Biochemist: A leucine at the end of a helix sits amid the site on our target, a bacterial PadR-family transcriptional regulator, and our binder is a nanobody.

Target: MKKEPAGKADVLQGTLILLVLRTLNALGPLHGYGIARRIEQISEELLQLNQGTLYPALLRMEQEGWIASEWGASEKNRKAKFYSITASGRRQLARETEDWRRMASTIDRFLGAIPDNLAKDVS

Starting nanobody: QVQLVESGGGLVRTGGSLRLSCAASGSSGRILAFKWYRQAPGLQREWIATIYIGDGIYYASSVEGRFTGSRENEETVYLYLNNLEPEDTAVYYCEVVLRDGLVGYWGQGTQVTVSS

Computed backbone of the complex, before any changes:
Amino acid sequence: MKKEPAGKADVLQGTLILLVLRTLNALGPLHGYGIARRIEQISEELLQLNQGTLYPALLRMEQEGWIASEWGASEKNRKAKFYSITASGRRQLARETEDWRRMASTIDRFLGAIPDNLAKDVS
Amino acid sequence: QVQLVESGGGLVRTGGSLRLSCAASGSSGRILAFKWYRQAPGLQREWIATIYIGDGIYYASSVEGRFTGSRENEETVYLYLNNLEPEDTAVYYCEVVLRDGLVGYWGQGTQVTVSS
Repeated sequence: MKKEPAGKADVLQGTLILLVLRTLNALGPLHGYGIARRIEQISEELLQLNQGTLYPALLRMEQEGWIASEWGASEKNRKAKFYSITASGRRQLARETEDWRRMASTIDRFLGAIPDNLAKDVS
Repeated sequence: QVQLVESGGGLVRTGGSLRLSCAASGSSGRILAFKWYRQAPGLQREWIATIYIGDGIYYASSVEGRFTGSRENEETVYLYLNNLEPEDTAVYYCEVVLRDGLVGYWGQGTQVTVSS
């Protein structure tokens, strides 16, 4: 796995669909570079998106019908393929969000546990 | 709490121009983007343009070359509608998206009516 200079982390492949769908739902339509740029911006540059991972993911998400593409233009009149979330994509986003929240809560139980007896109140 | 005010709509003849504005207050510098949409009666809402704070401006192909976005400051943007046609008649909406949580706020819309 390739990293930029110290201080950045790669986007985990298991979360890529969630991040892309959330970004498009809130900020789309966006072209591929724009998706990567927004994810880096929202994470305050702590995450970087592997381009070799992003474009295959966009293809799969389009094949699943979660996103759709159309031609658009930047302010400099450059044509680009813009992606937007579909109704099916919004349903998938809800599912991905629920799964992440469950996983995060589970992990928090481990991180907040007292070593000899797990705290029952950790949520 | 973000409050969002749209203005600038009205009645104009074919070939005319209008300037829409979208002003957000209470954002405390947390705005990532202003997004413009329109919705004609009986049709689905259509994305028109996105103005990213500190970045570029992007347009749907349906309005490329005729509509121009601009930023007055981090809380106010404009959308210039030029060479208007009757099919541009719609309620135009602005959405502002905040950095924290990517929370979106919508305006109530401003009517644009283009007469032949």

Structural biologist: That is the target's Leu27, numbering each chain sequentially rather than by an antibody scheme. All structures and binding outcomes here are computed predictions, not measurements.

Biochemist: Each mutant is compared with the incumbent, the best nanobody so far. What about Tyr52 to Lys, in CDR2?

Structural biologist: It is predicted to destabilize the complex severely, with no reliable pose. Tyr52 rests against the target's Leu27, Leu30 and Arg38 and hydrogen-bonds to the Leu27 backbone. Lysine removes the ring and probably brings like charges together.

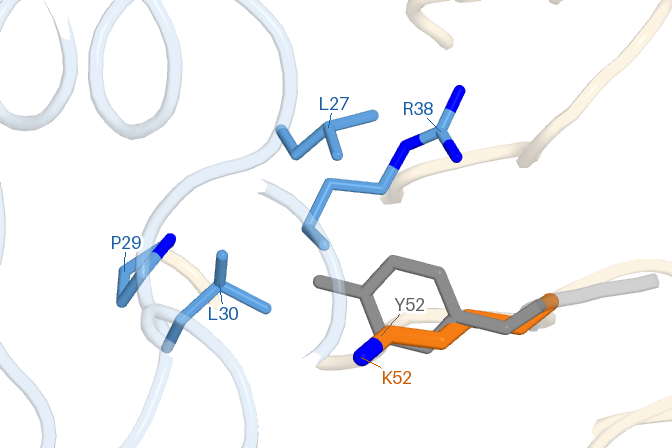
Tyr52 to Lys near target Leu27, Leu30 and Arg38, with the old side chain gray, the new one orange and target residues blue. Throughout, dashed lines are the polar contacts of just the one model drawn; the text goes by what most predictions agree on, which may be fewer bonds.

Biochemist: And Leu32 to Pro, in CDR1?

Structural biologist: That mutant underperforms badly in silico and finds no convincing placement. Leucine packs against target Leu27 and Gln41; proline has less reach and may distort the loop.

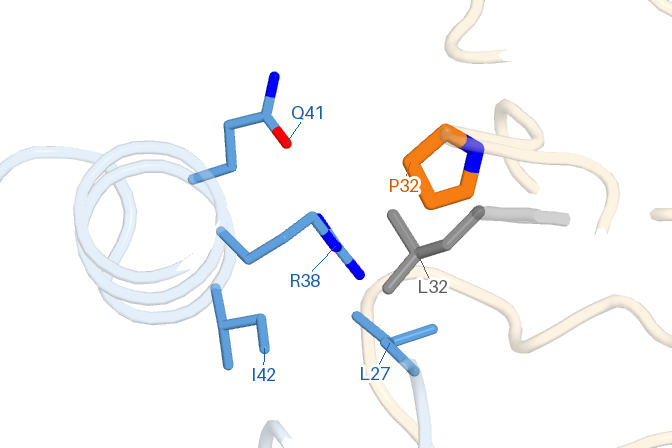
Leu32 to Pro beside target Leu27 and Gln41.

Biochemist: What about Leu32 to Gln?

Structural biologist: The modelled interaction is essentially unchanged, so leucine stays. Glutamine still touches target Leu27 and hydrogen-bonds to Gln41, suggesting that this spot tolerates a polar side chain of similar size.

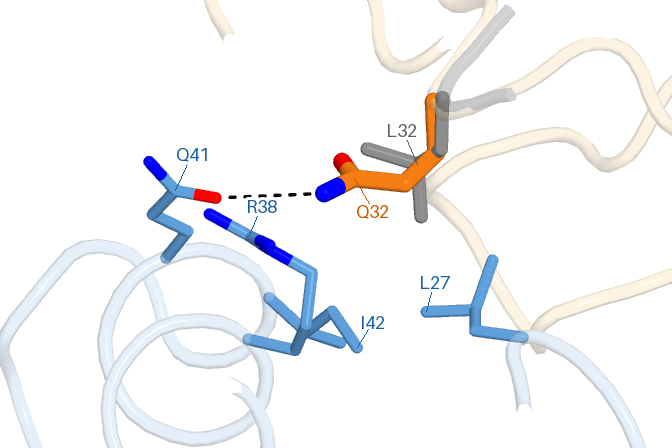
Leu32 to Gln beside target Leu27 and Gln41.

Biochemist: In CDR3, how does Val97 to Gly fare?

Structural biologist: We expect a far weaker binder, and no pose is trustworthy. Valine covers the target's Ala26 and Leu27. Glycine probably leaves a gap there and loosens the loop.

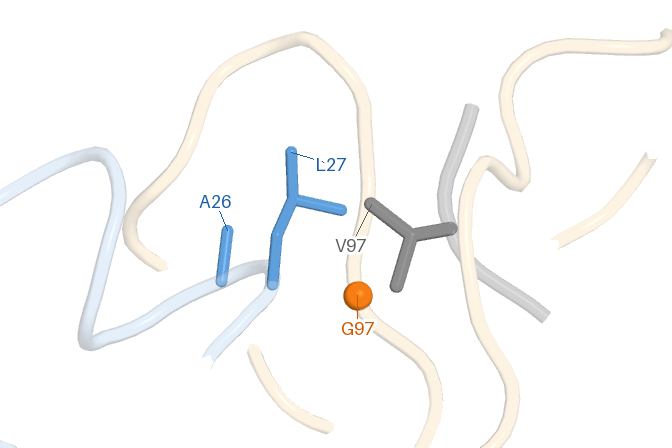
Val97 to Gly next to target Ala26 and Leu27.

Biochemist: And Leu102 to Glu?

Structural biologist: The modelled interaction gets much weaker, without a dependable pose. Leu102 lies against target Arg22, Ala26 and Ile42, and its backbone hydrogen-bonds to Arg22. Despite that arginine, the surface seems too greasy for a carboxylate.

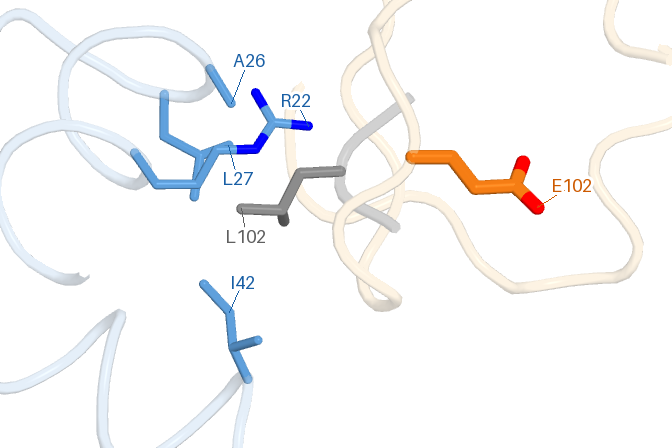
Leu102 to Glu, overlaid on the earlier pose, near target Arg22, Ala26 and Ile42.

Biochemist: What does Gly56 to Lys do in CDR2?

Structural biologist: It is predicted to destabilize the complex greatly, leaving the docking uncertain. Glycine only grazes target Glu75, so lost contacts explain little. Repulsion from the target's Arg37 and Arg38 is one possibility.

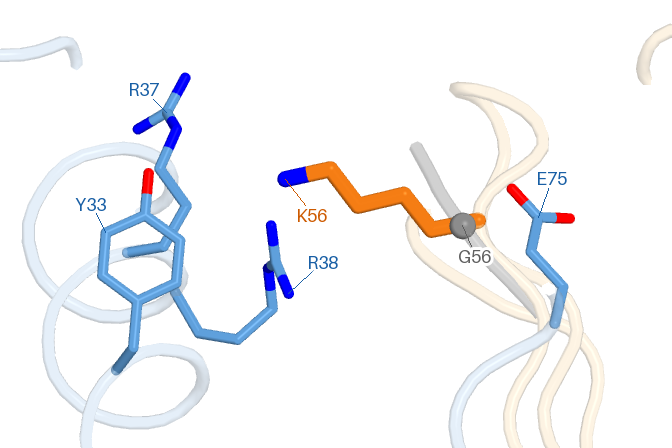
Gly56 to Lys, overlaid on the earlier pose, with target Arg37, Arg38 and Glu75.

Biochemist: How about Arg99 to Leu, in CDR3?

Structural biologist: It outperforms in silico and becomes the incumbent. Arginine has no lasting contact with the target, whereas leucine packs against its Ile42, plausibly extending the hydrophobic contact made by the binder's Leu102.

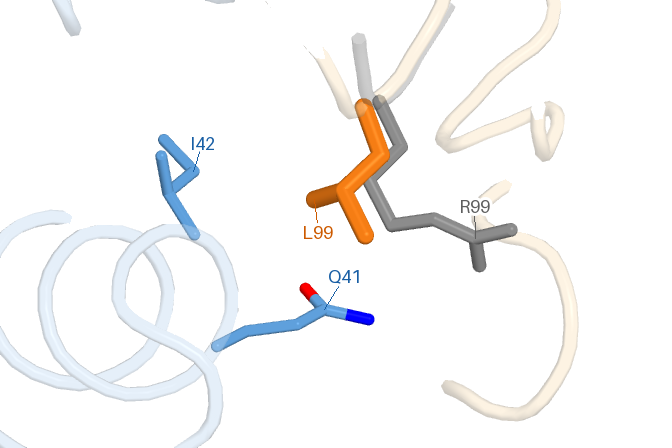
Arg99 to Leu beside target Gln41 and Ile42.

Biochemist: Suppose we combine Asp55 to Glu with Ile57 to Asn, both in CDR2?

Structural biologist: The mutant performs about equally in silico, and neither edit is kept. Either acid forms a salt bridge with target Arg38. Residue 57 hydrogen-bonds to target Glu75 through its backbone, which asparagine also supplies.

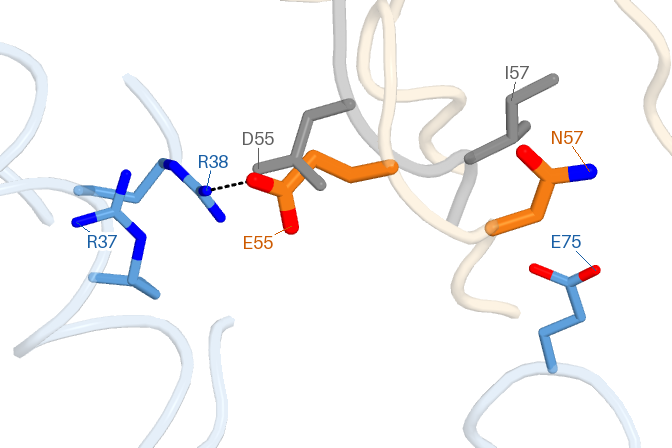
Asp55 to Glu and Ile57 to Asn, with target Arg38 and Glu75.

Biochemist: And Tyr52 to Asp?

Structural biologist: This is expected to be a weaker binder. Aspartate gains a salt bridge to target Arg38 but abandons the packing on Leu27 and Leu30. The binder's Asp55 loses its own bridge to Arg38, as does its Arg30 to target Glu44, so the new ion pair looks a poor trade.

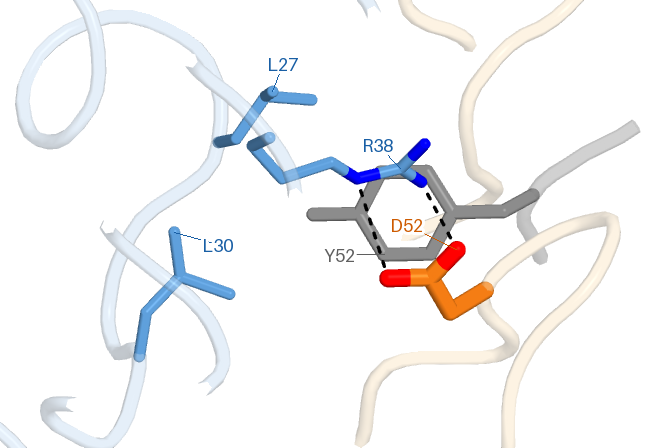
Tyr52 to Asp among target Leu27, Leu30 and Arg38.

Biochemist: What about Tyr52 to Trp together with Leu99 to Thr?

Structural biologist: The modelled interaction holds roughly level, and the incumbent stands. Tryptophan keeps the packing on target Leu27, Leu30 and Arg38, while threonine lets go of Ile42. Elsewhere, binder Ser61 gains hydrogen bonds to the target's Trp71 backbone, and binder Arg30 loses its salt bridge. Gains and losses may cancel.

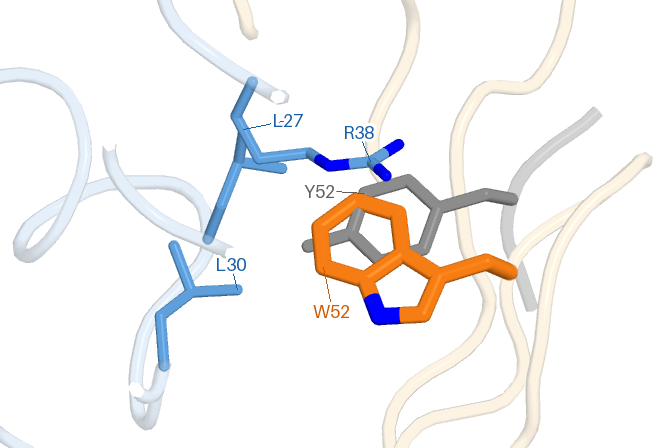
Tyr52 to Trp among target Leu27, Leu30 and Arg38.

Biochemist: How does Leu102 to Asp compare?

Structural biologist: It underperforms heavily in silico, with no credible pose. Like glutamate, aspartate seems a poor substitute for leucine against target Ala26, Ile42 and Arg22, since burying a charge is costly.

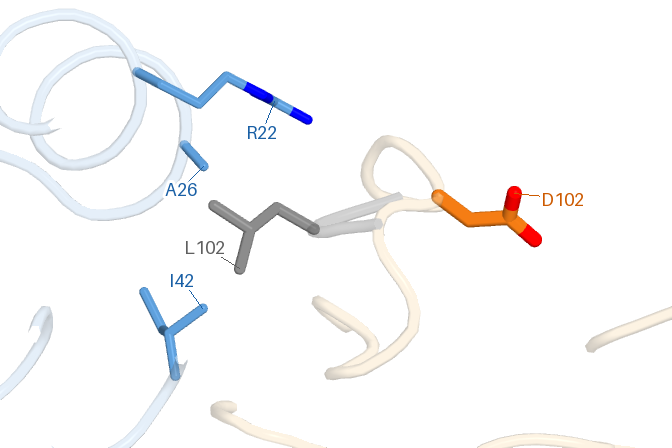
Leu102 to Asp, overlaid on the earlier pose, near target Arg22, Ala26 and Ile42.

Biochemist: And Tyr52 to Phe?

Structural biologist: That edit is predicted to stabilize the complex, and it joins Leu99 in the incumbent. The ring packs against the same target residues, Leu27, Leu30 and Arg38, so the contacts don't explain the gain. Perhaps the hydroxyl costs more to bury than it repays.

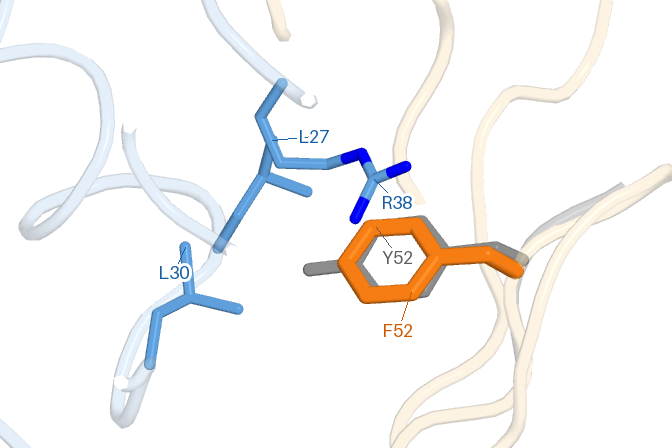
Tyr52 to Phe among target Leu27, Leu30 and Arg38.

Biochemist: From there, what about Phe52 to Ser?

Structural biologist: The modelled interaction gets far weaker. Serine misses both target leucines and only brushes Arg38. The binder's Leu32 backbone gains a hydrogen bond to that arginine, but Asp55 loses its salt bridge. The ring may both cover the leucines and help position Arg38.

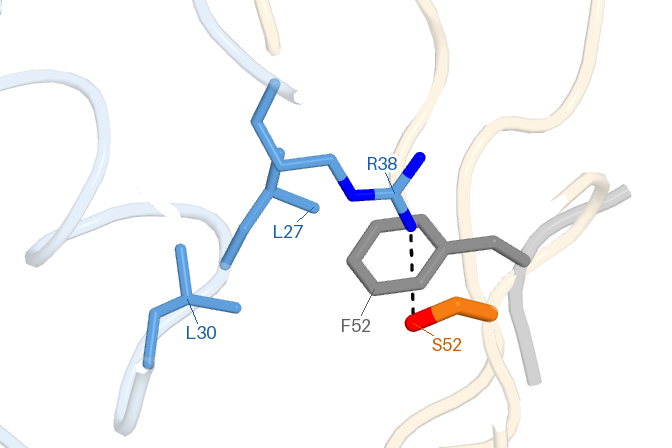
Phe52 to Ser among target Leu27, Leu30 and Arg38.

Biochemist: And Thr50 to Val, in CDR2, with Phe52 to Tyr?

Structural biologist: Together they are expected to give a much weaker binder. Residue 50 trades a glancing contact with target Leu27 for one with Pro29. Tyrosine hydrogen-bonds to the backbone of both but now packs only on Leu30, which binder Tyr58 releases while gaining a hydrogen bond to target His31. Lost packing may outweigh the new bonds, though valine's share is unknown.

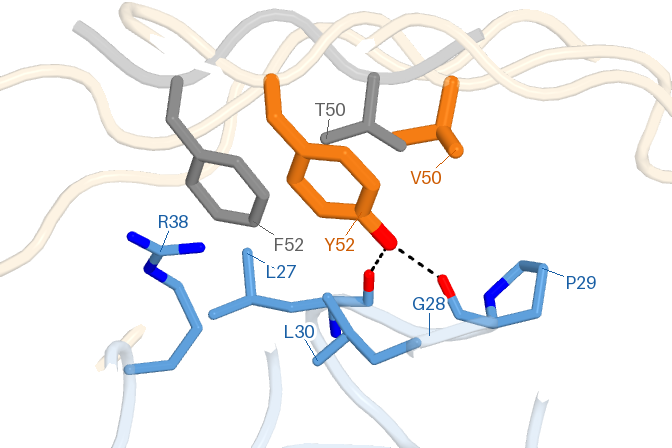
Thr50 to Val and Phe52 to Tyr, with target Leu27, Pro29 and Leu30.

Biochemist: What happens with Leu32 to Trp?

Structural biologist: It is predicted to destabilize the complex markedly. Tryptophan retains leucine's contacts with target Leu27, Gln41 and Ile42, reaches Arg38 and hydrogen-bonds to Gln41. However, binder Lys35 stops packing on Leu27. Crowding is plausible, but the contacts alone don't explain so large a drop.

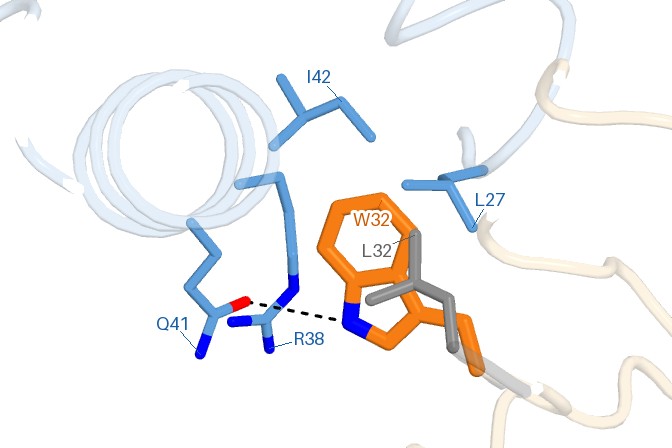
Leu32 to Trp among target Leu27, Arg38, Gln41 and Ile42.

Biochemist: And its CDR1 neighbor, Ala33 to Val?

Structural biologist: This mutant underperforms in silico. Both side chains merely skim target Leu27, but binder Lys35 again loses its packing there, hinting that extra bulk disturbs the fit.

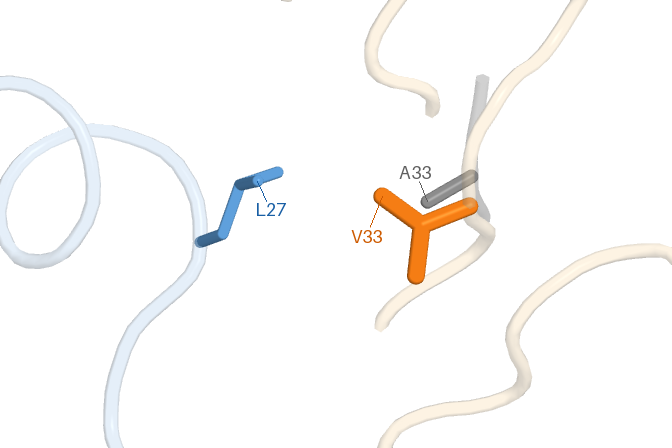
Ala33 to Val beside target Leu27.

Biochemist: What about Tyr58 to Gly, in CDR2, plus Leu102 to Gly?

Structural biologist: The modelled interaction weakens drastically, and no reliable pose emerges. Tyr58 packs on target Leu30, His31 and Phe82, and Leu102 on Arg22, Ala26 and Ile42. Both patches lose their side chain, so we cannot apportion the damage.

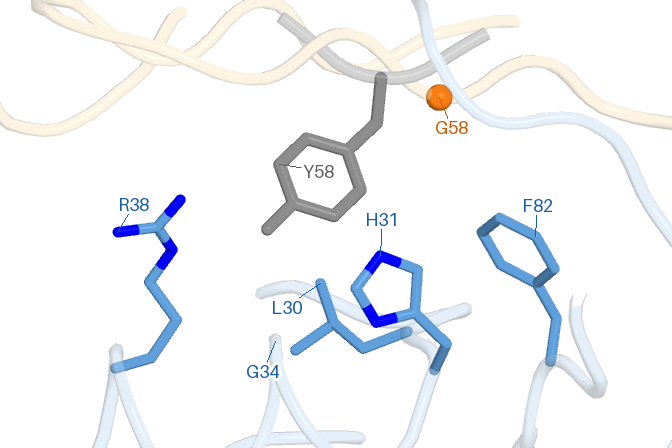
Tyr58 to Gly near target Leu30, His31 and Phe82.

Biochemist: And Gly56 to Glu with Leu98 to Tyr, in CDR3?

Structural biologist: The pair is expected to make a stronger binder and is carried forward. Glutamate lightly touches target His31, Ser74 and Glu75, while residue 98 has no persistent target contact before or after. Binder Ile57 gains packing and a backbone hydrogen bond with Glu75, and Tyr58 reaches Ser74. CDR2 may be better seated, but neither edit can be credited alone.

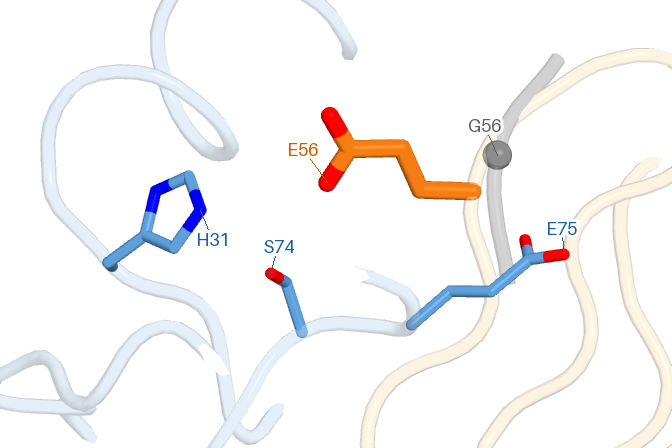
Gly56 to Glu near target His31, Ser74 and Glu75.

Biochemist: Which design is best overall?

Structural biologist: That one, carrying Phe52, Glu56, Tyr98 and Leu99. It far outperforms the starting nanobody in silico, with a confidently predicted interface.

Final nanobody: QVQLVESGGGLVRTGGSLRLSCAASGSSGRILAFKWYRQAPGLQREWIATIFIGDEIYYASSVEGRFTGSRENEETVYLYLNNLEPEDTAVYYCEVVYLDGLVGYWGQGTQVTVSS

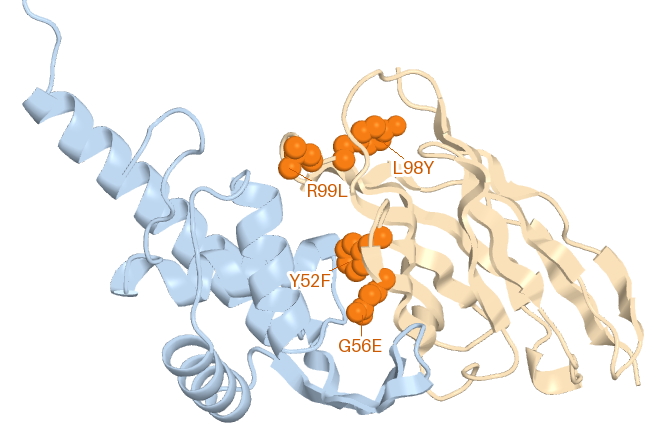
The whole final complex, with the target pale blue, the binder pale orange and side chains that differ from the start as orange spheres.

Biochemist: So what does this target want from a binder?

Structural biologist: The predictions favor well-fitted nonpolar cover around its Leu27: an aromatic ring at binder position 52, preferably phenylalanine, valine at 97, and a medium-sized leucine or glutamine at 32. Leucines at 99 and 102 suit the target's Ile42, and Tyr58 covers its Leu30, His31 and Phe82.

Around that core, the favored designs keep an acid at 55 for target Arg38, Lys35 bonded to the backbone of target Ala26 and Gly28, and backbone hydrogen bonds from CDR2 to target Ala73 and Glu75 and from CDR3 to Arg22. Glu56 is favored only as tested, alongside Tyr98.

The predictions argue against charged or small residues at 52, acids at 102, lysine at 56, glycine at 97, proline or tryptophan at 32, and extra bulk at 33. Here, a new salt bridge or hydrogen bond does not appear to repay lost packing.